# Fitting a nanobody to an Amphi-Trp domain-containing protein

How can a binder cover an exposed nonpolar patch while accommodating the charges and backbone groups around it? That is the problem posed by this site on an Amphi-Trp domain-containing protein from Planctomycetota.

Target sequence: MTESRSHAVRLTFAEEADLEDERLRETVLAAAHGIAERTGVELERVSIDDRRLEINVKGPQILSLGLAAELRRNTDQWHRDGRGVPLWIAPDPPRDDPGSDDP

Starting nanobody: EVQLVESGGGLVQPGGSLTLSCAASGFTFSIFVMAWYRQAPGKKRELVAGIFSSGLAVYMDSVKGRFTISRDNAKNSVYLQMNSLRAEDTAVYYCAAISRGNTTKEYWGQGTLVTVSS

Backbone model:
Amino acid sequence: MTESRSHAVRLTFAEEADLEDERLRETVLAAAHGIAERTGVELERVSIDDRRLEINVKGPQILSLGLAAELRRNTDQWHRDGRGVPLWIAPDPPRDDPGSDDP
Amino acid sequence: EVQLVESGGGLVQPGGSLTLSCAASGFTFSIFVMAWYRQAPGKKRELVAGIFSSGLAVYMDSVKGRFTISRDNAKNSVYLQMNSLRAEDTAVYYCAAISRGNTTKEYWGQGTLVTVSS
């Protein structure tokens, strides 16, 4: 019954994020590992390439989604507090709402 | 003994709403990740939504904006509010409890059928 696969999640850095800043990259990677350690989630890989953070998480998909959500929230807050701009591209909301303010 | 008992399934027209409930017992509910999965005939079981002990909720893209997961730790229950239902939402819905740590364990309910049809 135990889930044995890993799942990848990807977060895309906003244009405003300066990836030439090694402290930014190091902080984001450290945050991912810190969340995993605190929550008991096992990471197989964490990498930054082509303005994307990719994280491979062992176990059921829900764990990778949870880690990604917490990482996004915490690091975006940190970056906005320190730089005044977002860290991540915000995902578009679902578009099943047919222009709700047009009634 | 771990038990997860789903309820609230039924027949509903497209665009309708249903609320699914899952009552849990036999484990420390407040520290588990709770999730809803679904399985349509002939398809693999897929994650729908999950809610962590912190209250953080995550959703698959196919249900974002239409479904809301919530939990009530005092009642050992998790809920799935399903709005704007579509034919492709037709499935058996399963409640799951997921432990975290070195060995991940999953506990499953028996399922409740949701049919979205005219």

All structures and outcomes here are computed, and none has been checked at the bench. Numbering runs sequentially along each chain, without an antibody scheme. Changes are always in the binder, and each variant is made from the running best, initially the starting nanobody.

## Arg100 to Glu, Gly101 to Met

Q: In CDR3, Arg100 rests against target Thr39 and Leu63, while Gly101 hydrogen-bonds backbone to backbone with target Gly40. What do Glu and Met do?

A: The variant scores far below the start, with no reliable placement to explain why.

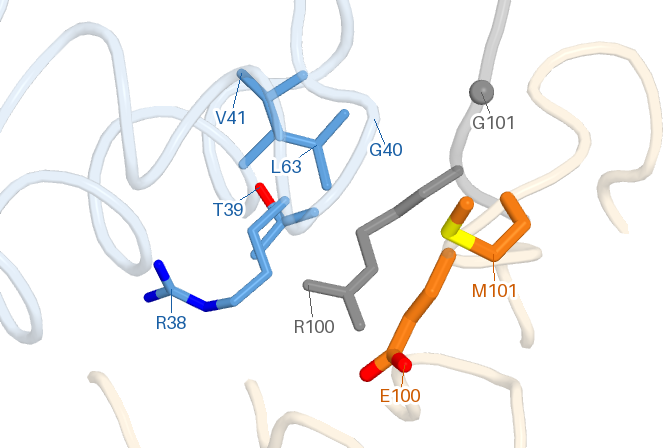
Arg100 to Glu and Gly101 to Met, overlaid on the earlier pose near target Thr39 and Gly40 (old side chains gray, new orange, target blue). Each close-up shows one of several predicted models, with close polar atoms joined by dashes; the description keeps to bonds found in a majority of the models.

## Val33 to Phe, Arg100 to Gln

Q: Val33 in CDR1 touches target Ile62. What if it becomes Phe while Gln replaces Arg100?

A: Predicted affinity decreases sharply. The binding geometry is uncertain, and neither change can be singled out.

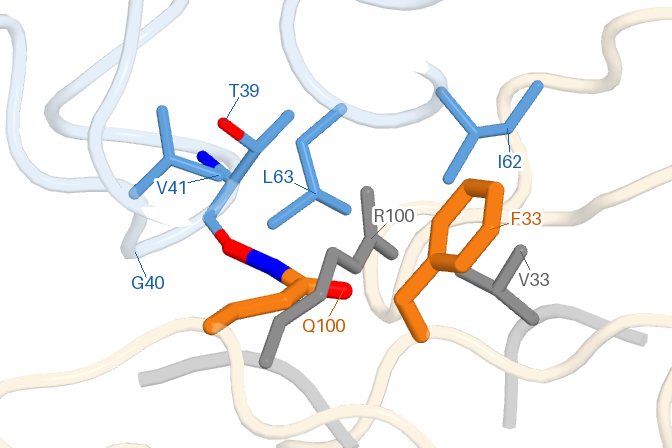
Val33 to Phe and Arg100 to Gln, with target Thr39, Ile62 and Leu63.

## Gly50 to Leu, Arg100 to His

Q: Gly50 in CDR2 grazes target Ile62. How does Leu fare there, alongside His100?

A: This pair is predicted to bind worse, and no dependable structure shows the cause.

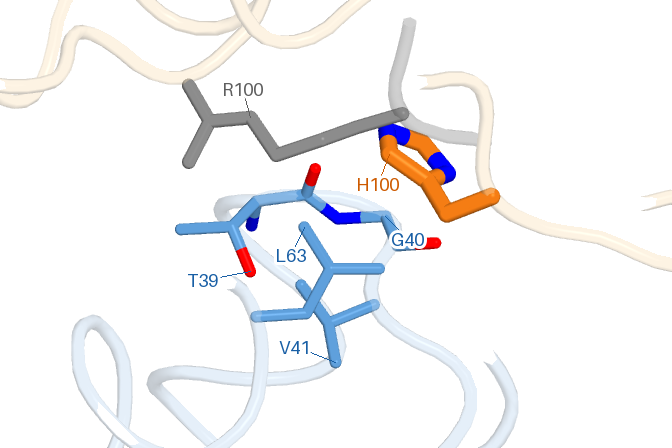
Arg100 to His, with target Thr39 and Leu63.

## Arg100 to Thr, Glu106 to Leu

Q: Arg100 meets target Thr39 and Leu63, and Glu106, also in CDR3, meets target Met1. What about Thr and Leu?

A: Predicted affinity increases, making this the running best. Thr100 hydrogen-bonds to the target's Thr39 backbone and touches its Gly40 and Leu63. Binder Leu106 and Tyr37 reach target Pro103, binder Ile98 meets target Ile62, and binder Lys44 forms a salt bridge with target Asp101. A compact polar residue may suit position 100, though either change could be responsible.

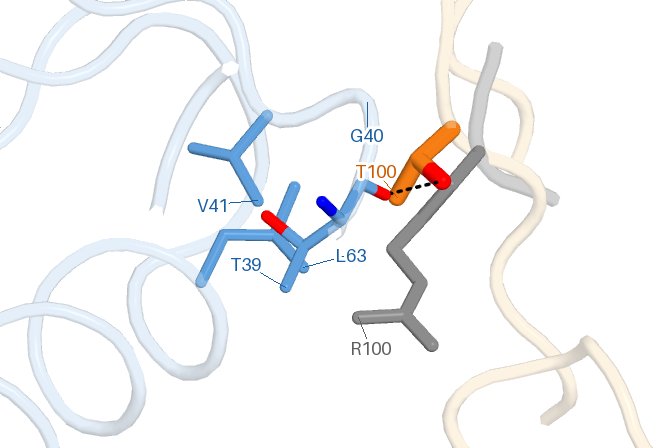
Arg100 to Thr, with target Thr39, Gly40 and Leu63.

## Leu56 to Val, Val58 to Trp

Q: In CDR2, Leu56 lies against target Ala69 and Glu70, and Val58 against target Ile62 and Leu65. What if the first shrinks and the second grows?

A: The variant scores below the running best. Both keep their partners and Val56 adds target Arg73, but binder Phe52 leaves target Ile62 and the Lys44 bridge disappears. Bulky Trp may disturb neighboring packing.

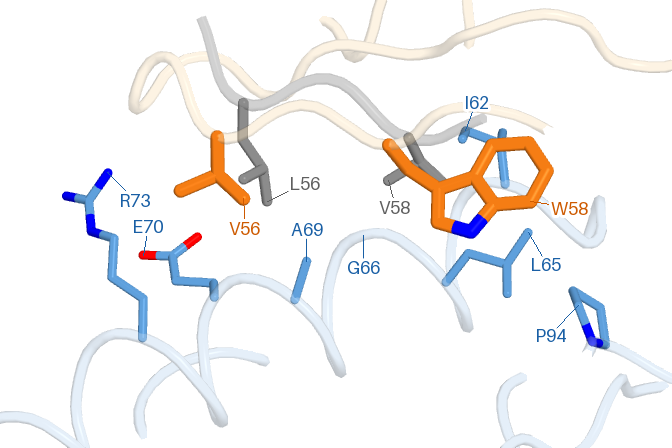
Leu56 to Val and Val58 to Trp, with target Ile62, Leu65 and Ala69.

## Tyr59 to Trp, Thr100 to His

Q: Tyr59 in CDR2 brushes target Pro94, and Thr100 bonds to target Thr39. How do larger residues fare?

A: Predicted affinity decreases. Trp59 remains peripheral, and His100 keeps the hydrogen bond but loses target Gly40. Contacts with target Asp101 and Pro103 also go, suggesting that this bond alone is insufficient.

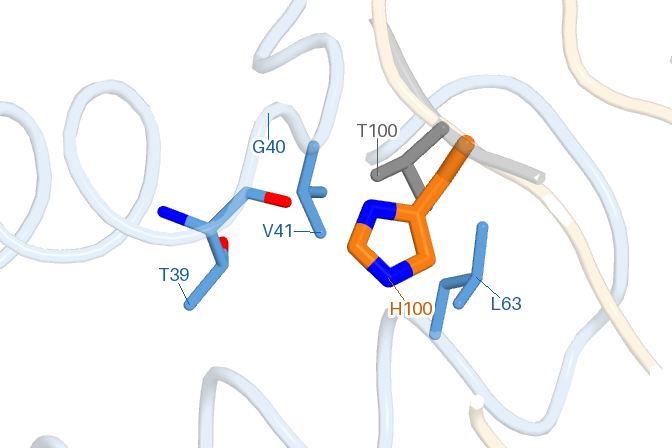
Thr100 to His, with target Thr39, Gly40 and Leu63.

## Tyr59 to Phe, Gly101 to Thr

Q: Tyr59 skims target Pro94, and Gly101 bonds to target Gly40. What follows from Phe and Thr?

A: The variant is predicted to bind much worse. Neither new residue holds a steady contact, and the nanobody shifts, separating binder Ile98 from target Ile62. Branching near the backbone at Thr101 may distort the loop.

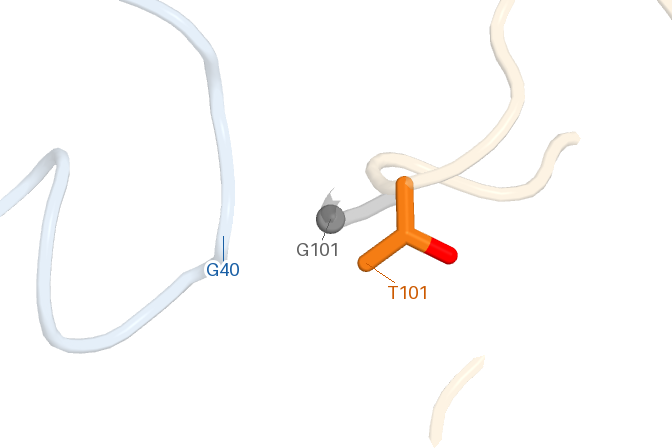
Gly101 to Thr, with target Gly40.

## Leu56 to Phe, Leu106 to His

Q: Leu56 contacts target Ala69 and Glu70, and Leu106 contacts target Pro103. What do rings do here?

A: They score far below the running best. Phe56 adds target Arg73 and His106 meets target Pro60, while contacts with target Asp101 and Pro103 vanish. These differences do not readily explain so large a drop.

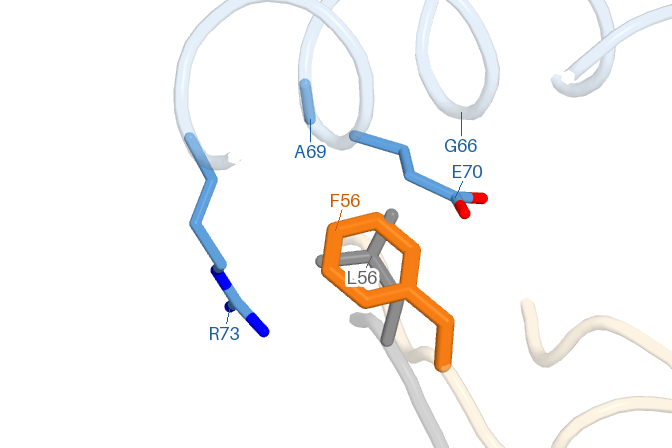
Leu56 to Phe, with target Ala69, Glu70 and Arg73.

## Phe52 to Arg, Leu106 to Met

Q: Phe52 in CDR2 covers target Ile62, Leu63 and Gly66. What if it becomes Arg, while Met replaces Leu106 beside target Pro103?

A: Predicted affinity decreases steeply, and no trustworthy pose emerges. Putting a charge on a nonpolar patch is a plausible cause.

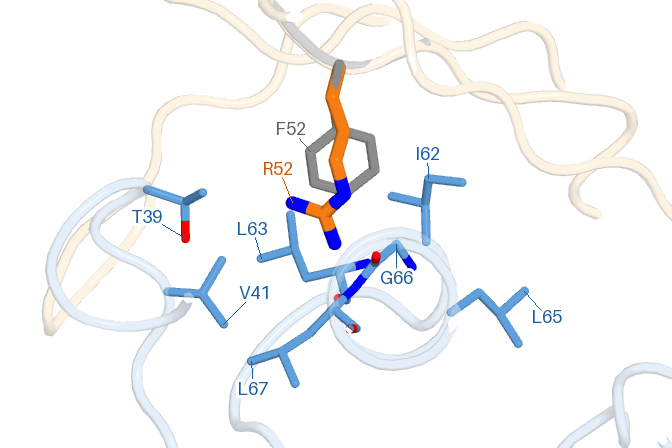
Phe52 to Arg, overlaid on the earlier pose near target Ile62, Leu63 and Gly66.

## Tyr59 to Arg, Thr100 to Ile

Q: Tyr59 hardly reaches target Pro94, while Thr100 bonds to target Thr39. How do Arg and Ile compare?

A: They score below the running best. Arg59 finds no stable partner, and Ile100 touches target Gly40, Val41 and Leu63 without the hydrogen bond. Extra nonpolar contact may not repay that loss.

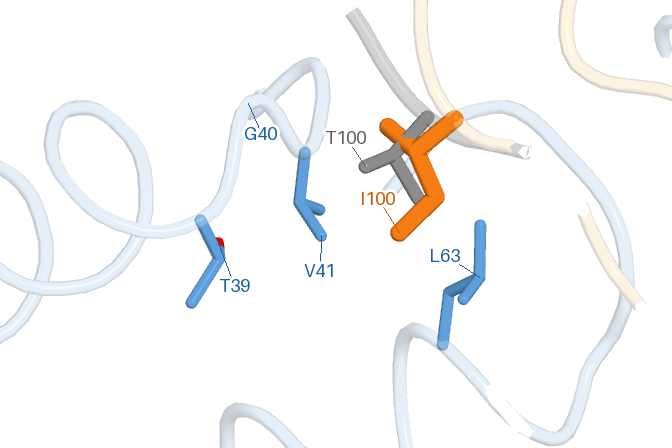
Thr100 to Ile, with target Gly40, Val41 and Leu63.

## Leu56 to Ile, Gly101 to Arg

Q: Leu56 sits on target Ala69 and Glu70, and Gly101 pairs with target Gly40. What happens with Ile and Arg?

A: The variant is predicted to bind better and becomes the running best. Ile56 adds target Arg73, and Arg101 hydrogen-bonds to the backbone of target Arg38 and Thr39. These end a helix, where exposed carbonyls probably welcome a positive side chain. Contacts with target Asp101 and Pro103 are lost, so they appear dispensable.

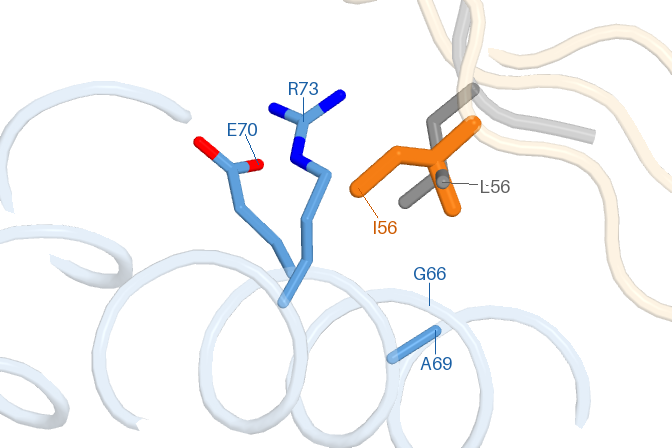
Leu56 to Ile, with target Ala69, Glu70 and Arg73.

## Phe52 to His, Val58 to Ile

Q: Phe52 and Val58 share target Ile62. What do His and Ile bring?

A: Predicted affinity is essentially unchanged, and the running best stays. His52 bonds to the target's Ile62 backbone but loses its Leu63, while Ile58 adds target Gly66. Gains and losses may cancel.

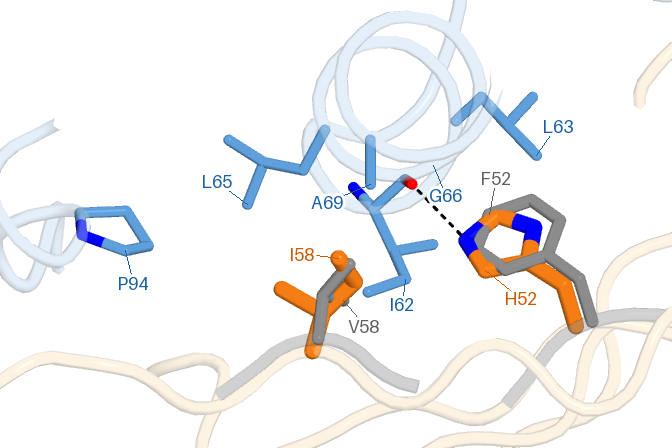
Phe52 to His and Val58 to Ile, with target Ile62, Leu63 and Gly66.

## Asn102 to Pro, Thr104 to Trp

Q: In CDR3, Asn102 has no steady partner and Thr104 touches target Pro60. How do Pro and Trp fare?

A: The variant scores above the running best and replaces it. Trp104 spreads across target Lys58, Gly59 and Pro60. Binder Arg101 gains a bond to the target's Glu37 backbone, and binder Thr103 one to target Glu42. The broad ring may improve packing, while Pro102, without a steady contact, may stiffen the loop.

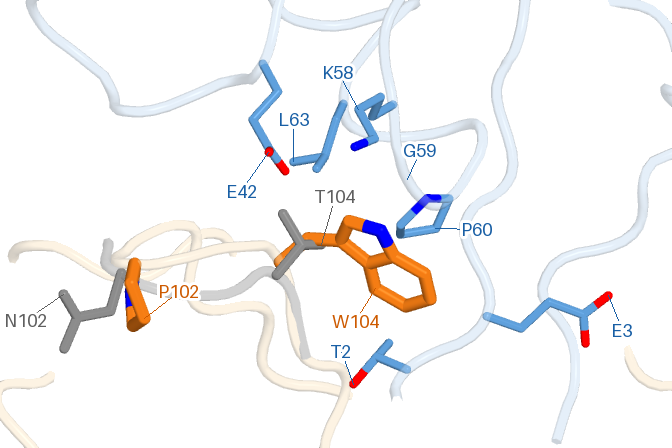
Asn102 to Pro and Thr104 to Trp, with target Lys58, Gly59 and Pro60.

## Ile56 to Glu, Trp104 to Tyr

Q: Ile56 touches target Ala69, Glu70 and Arg73, and Trp104 covers target Lys58 through Pro60. What do more polar residues do?

A: Predicted affinity decreases greatly. Glu56 forms a salt bridge with target Arg73, and Tyr104 bonds to the backbone of target Glu42 and Lys58 but leaves Pro60. The new bonds may not offset lost packing and the cost of shedding water.

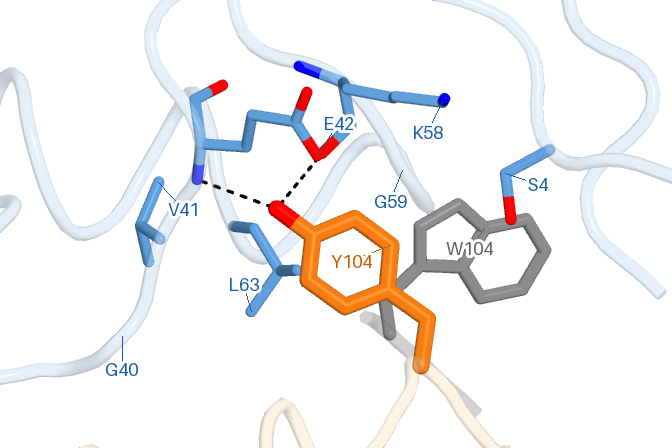
Trp104 to Tyr, with target Glu42, Lys58 and Gly59.

## Gly50 to Arg, Val58 to Ile

Q: Gly50 and Val58 both border target Ile62. What if they become Arg and Ile?

A: The variant scores far below the running best and cannot be placed reliably. Ile58 is tolerated alongside His52, so crowding or buried charge from Arg50 is the likelier cause.

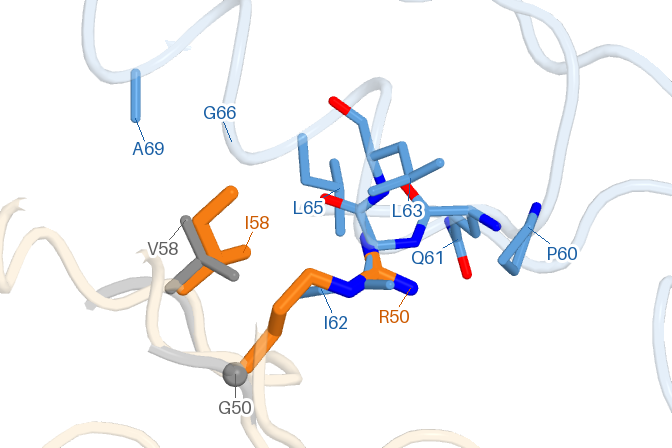
Gly50 to Arg and Val58 to Ile, overlaid on the earlier pose near target Ile62 and Leu65.

## Thr100 to Arg, Thr103 to Gly

Q: These threonines bond to target Thr39 and Glu42, respectively. What does replacing both do?

A: The result is predicted to bind far worse. Arg100 touches target Val41 and Leu63, and Gly103 only brushes target Glu42. Both hydrogen bonds disappear, as does binder Arg101's bond to target Glu37, probably loosening CDR3.

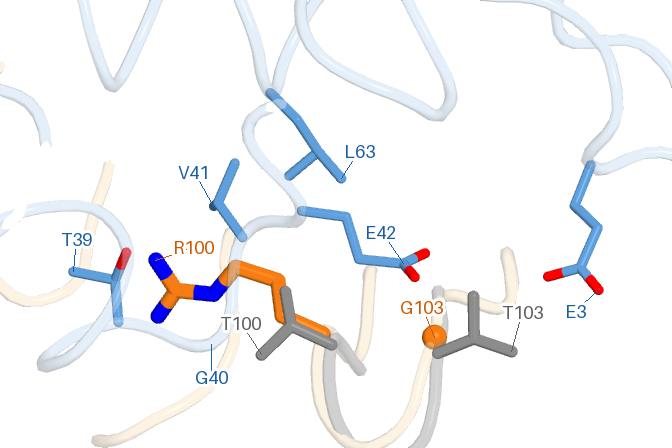
Thr100 to Arg and Thr103 to Gly, with target Thr39, Glu42 and Leu63.

## Val58 to Arg, Thr103 to Arg

Q: Val58 contacts target Ile62 and Leu65, and Thr103 bonds to target Glu42. How do two arginines fare?

A: Predicted affinity decreases. The pose shifts, Arg58 trades target Ile62 for Ala69, and Arg103 has no steady partner. Long charged side chains may fit these spaces poorly.

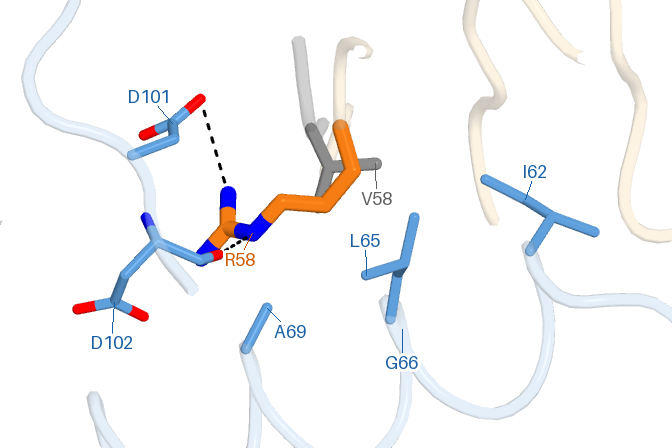
Val58 to Arg, with target Ile62, Leu65 and Ala69.

## Ser54 to Asp, Arg101 to Gly

Q: Ser54 in CDR2 grazes target Glu70, and Arg101 bonds to the backbone of target Glu37 and Arg38. What about Asp and Gly?

A: The variant scores below the running best. Asp54 lies near the similarly charged target Glu70, and Gly101 bonds to target Gly40 instead of the helix end. Repulsion and lost bonds may both contribute.

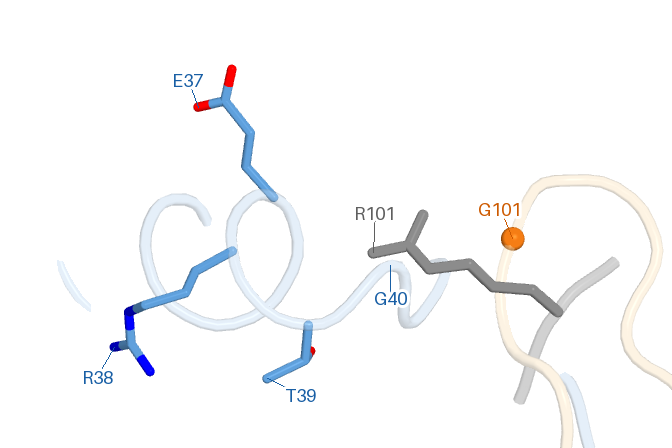
Arg101 to Gly, with target Glu37, Arg38 and Gly40.

## What this target wants

The overall best carries Leu56 to Ile, Arg100 to Thr, Gly101 to Arg, Asn102 to Pro, Thr104 to Trp and Glu106 to Leu. It scores far above the start, with a confidently modelled interface.

Final sequence: EVQLVESGGGLVQPGGSLTLSCAASGFTFSIFVMAWYRQAPGKKRELVAGIFSSGIAVYMDSVKGRFTISRDNAKNSVYLQMNSLRAEDTAVYYCAAISTRPTWKLYWGQGTLVTVSS

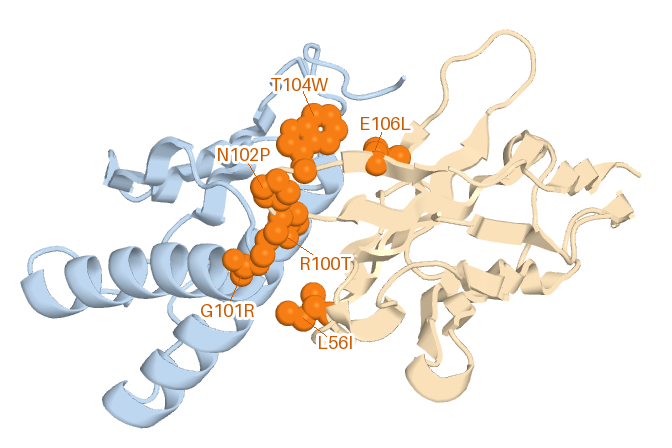
The final complex, with the target pale blue, the binder pale orange and changed side chains as orange spheres.

The predictions favor a largely nonpolar cover for the target helix around Ile62 and Leu63, supplied by binder Leu47, Phe52, Val58 and Ile98, with Ile56 farther along. In CDR3, they favor small, polar Thr100 and positive Arg101 against the target backbone, Thr103 bonding to target Glu42, and aromatic Trp104 with nonpolar Leu106 over target Pro60.

Because the changes come in pairs, individual preferences remain inferences. The predictions argue against bulk at binder position 50, charge at 52, 56 or 58, an acid beside target Glu70, and giving up broad packing merely to add hydrogen bonds.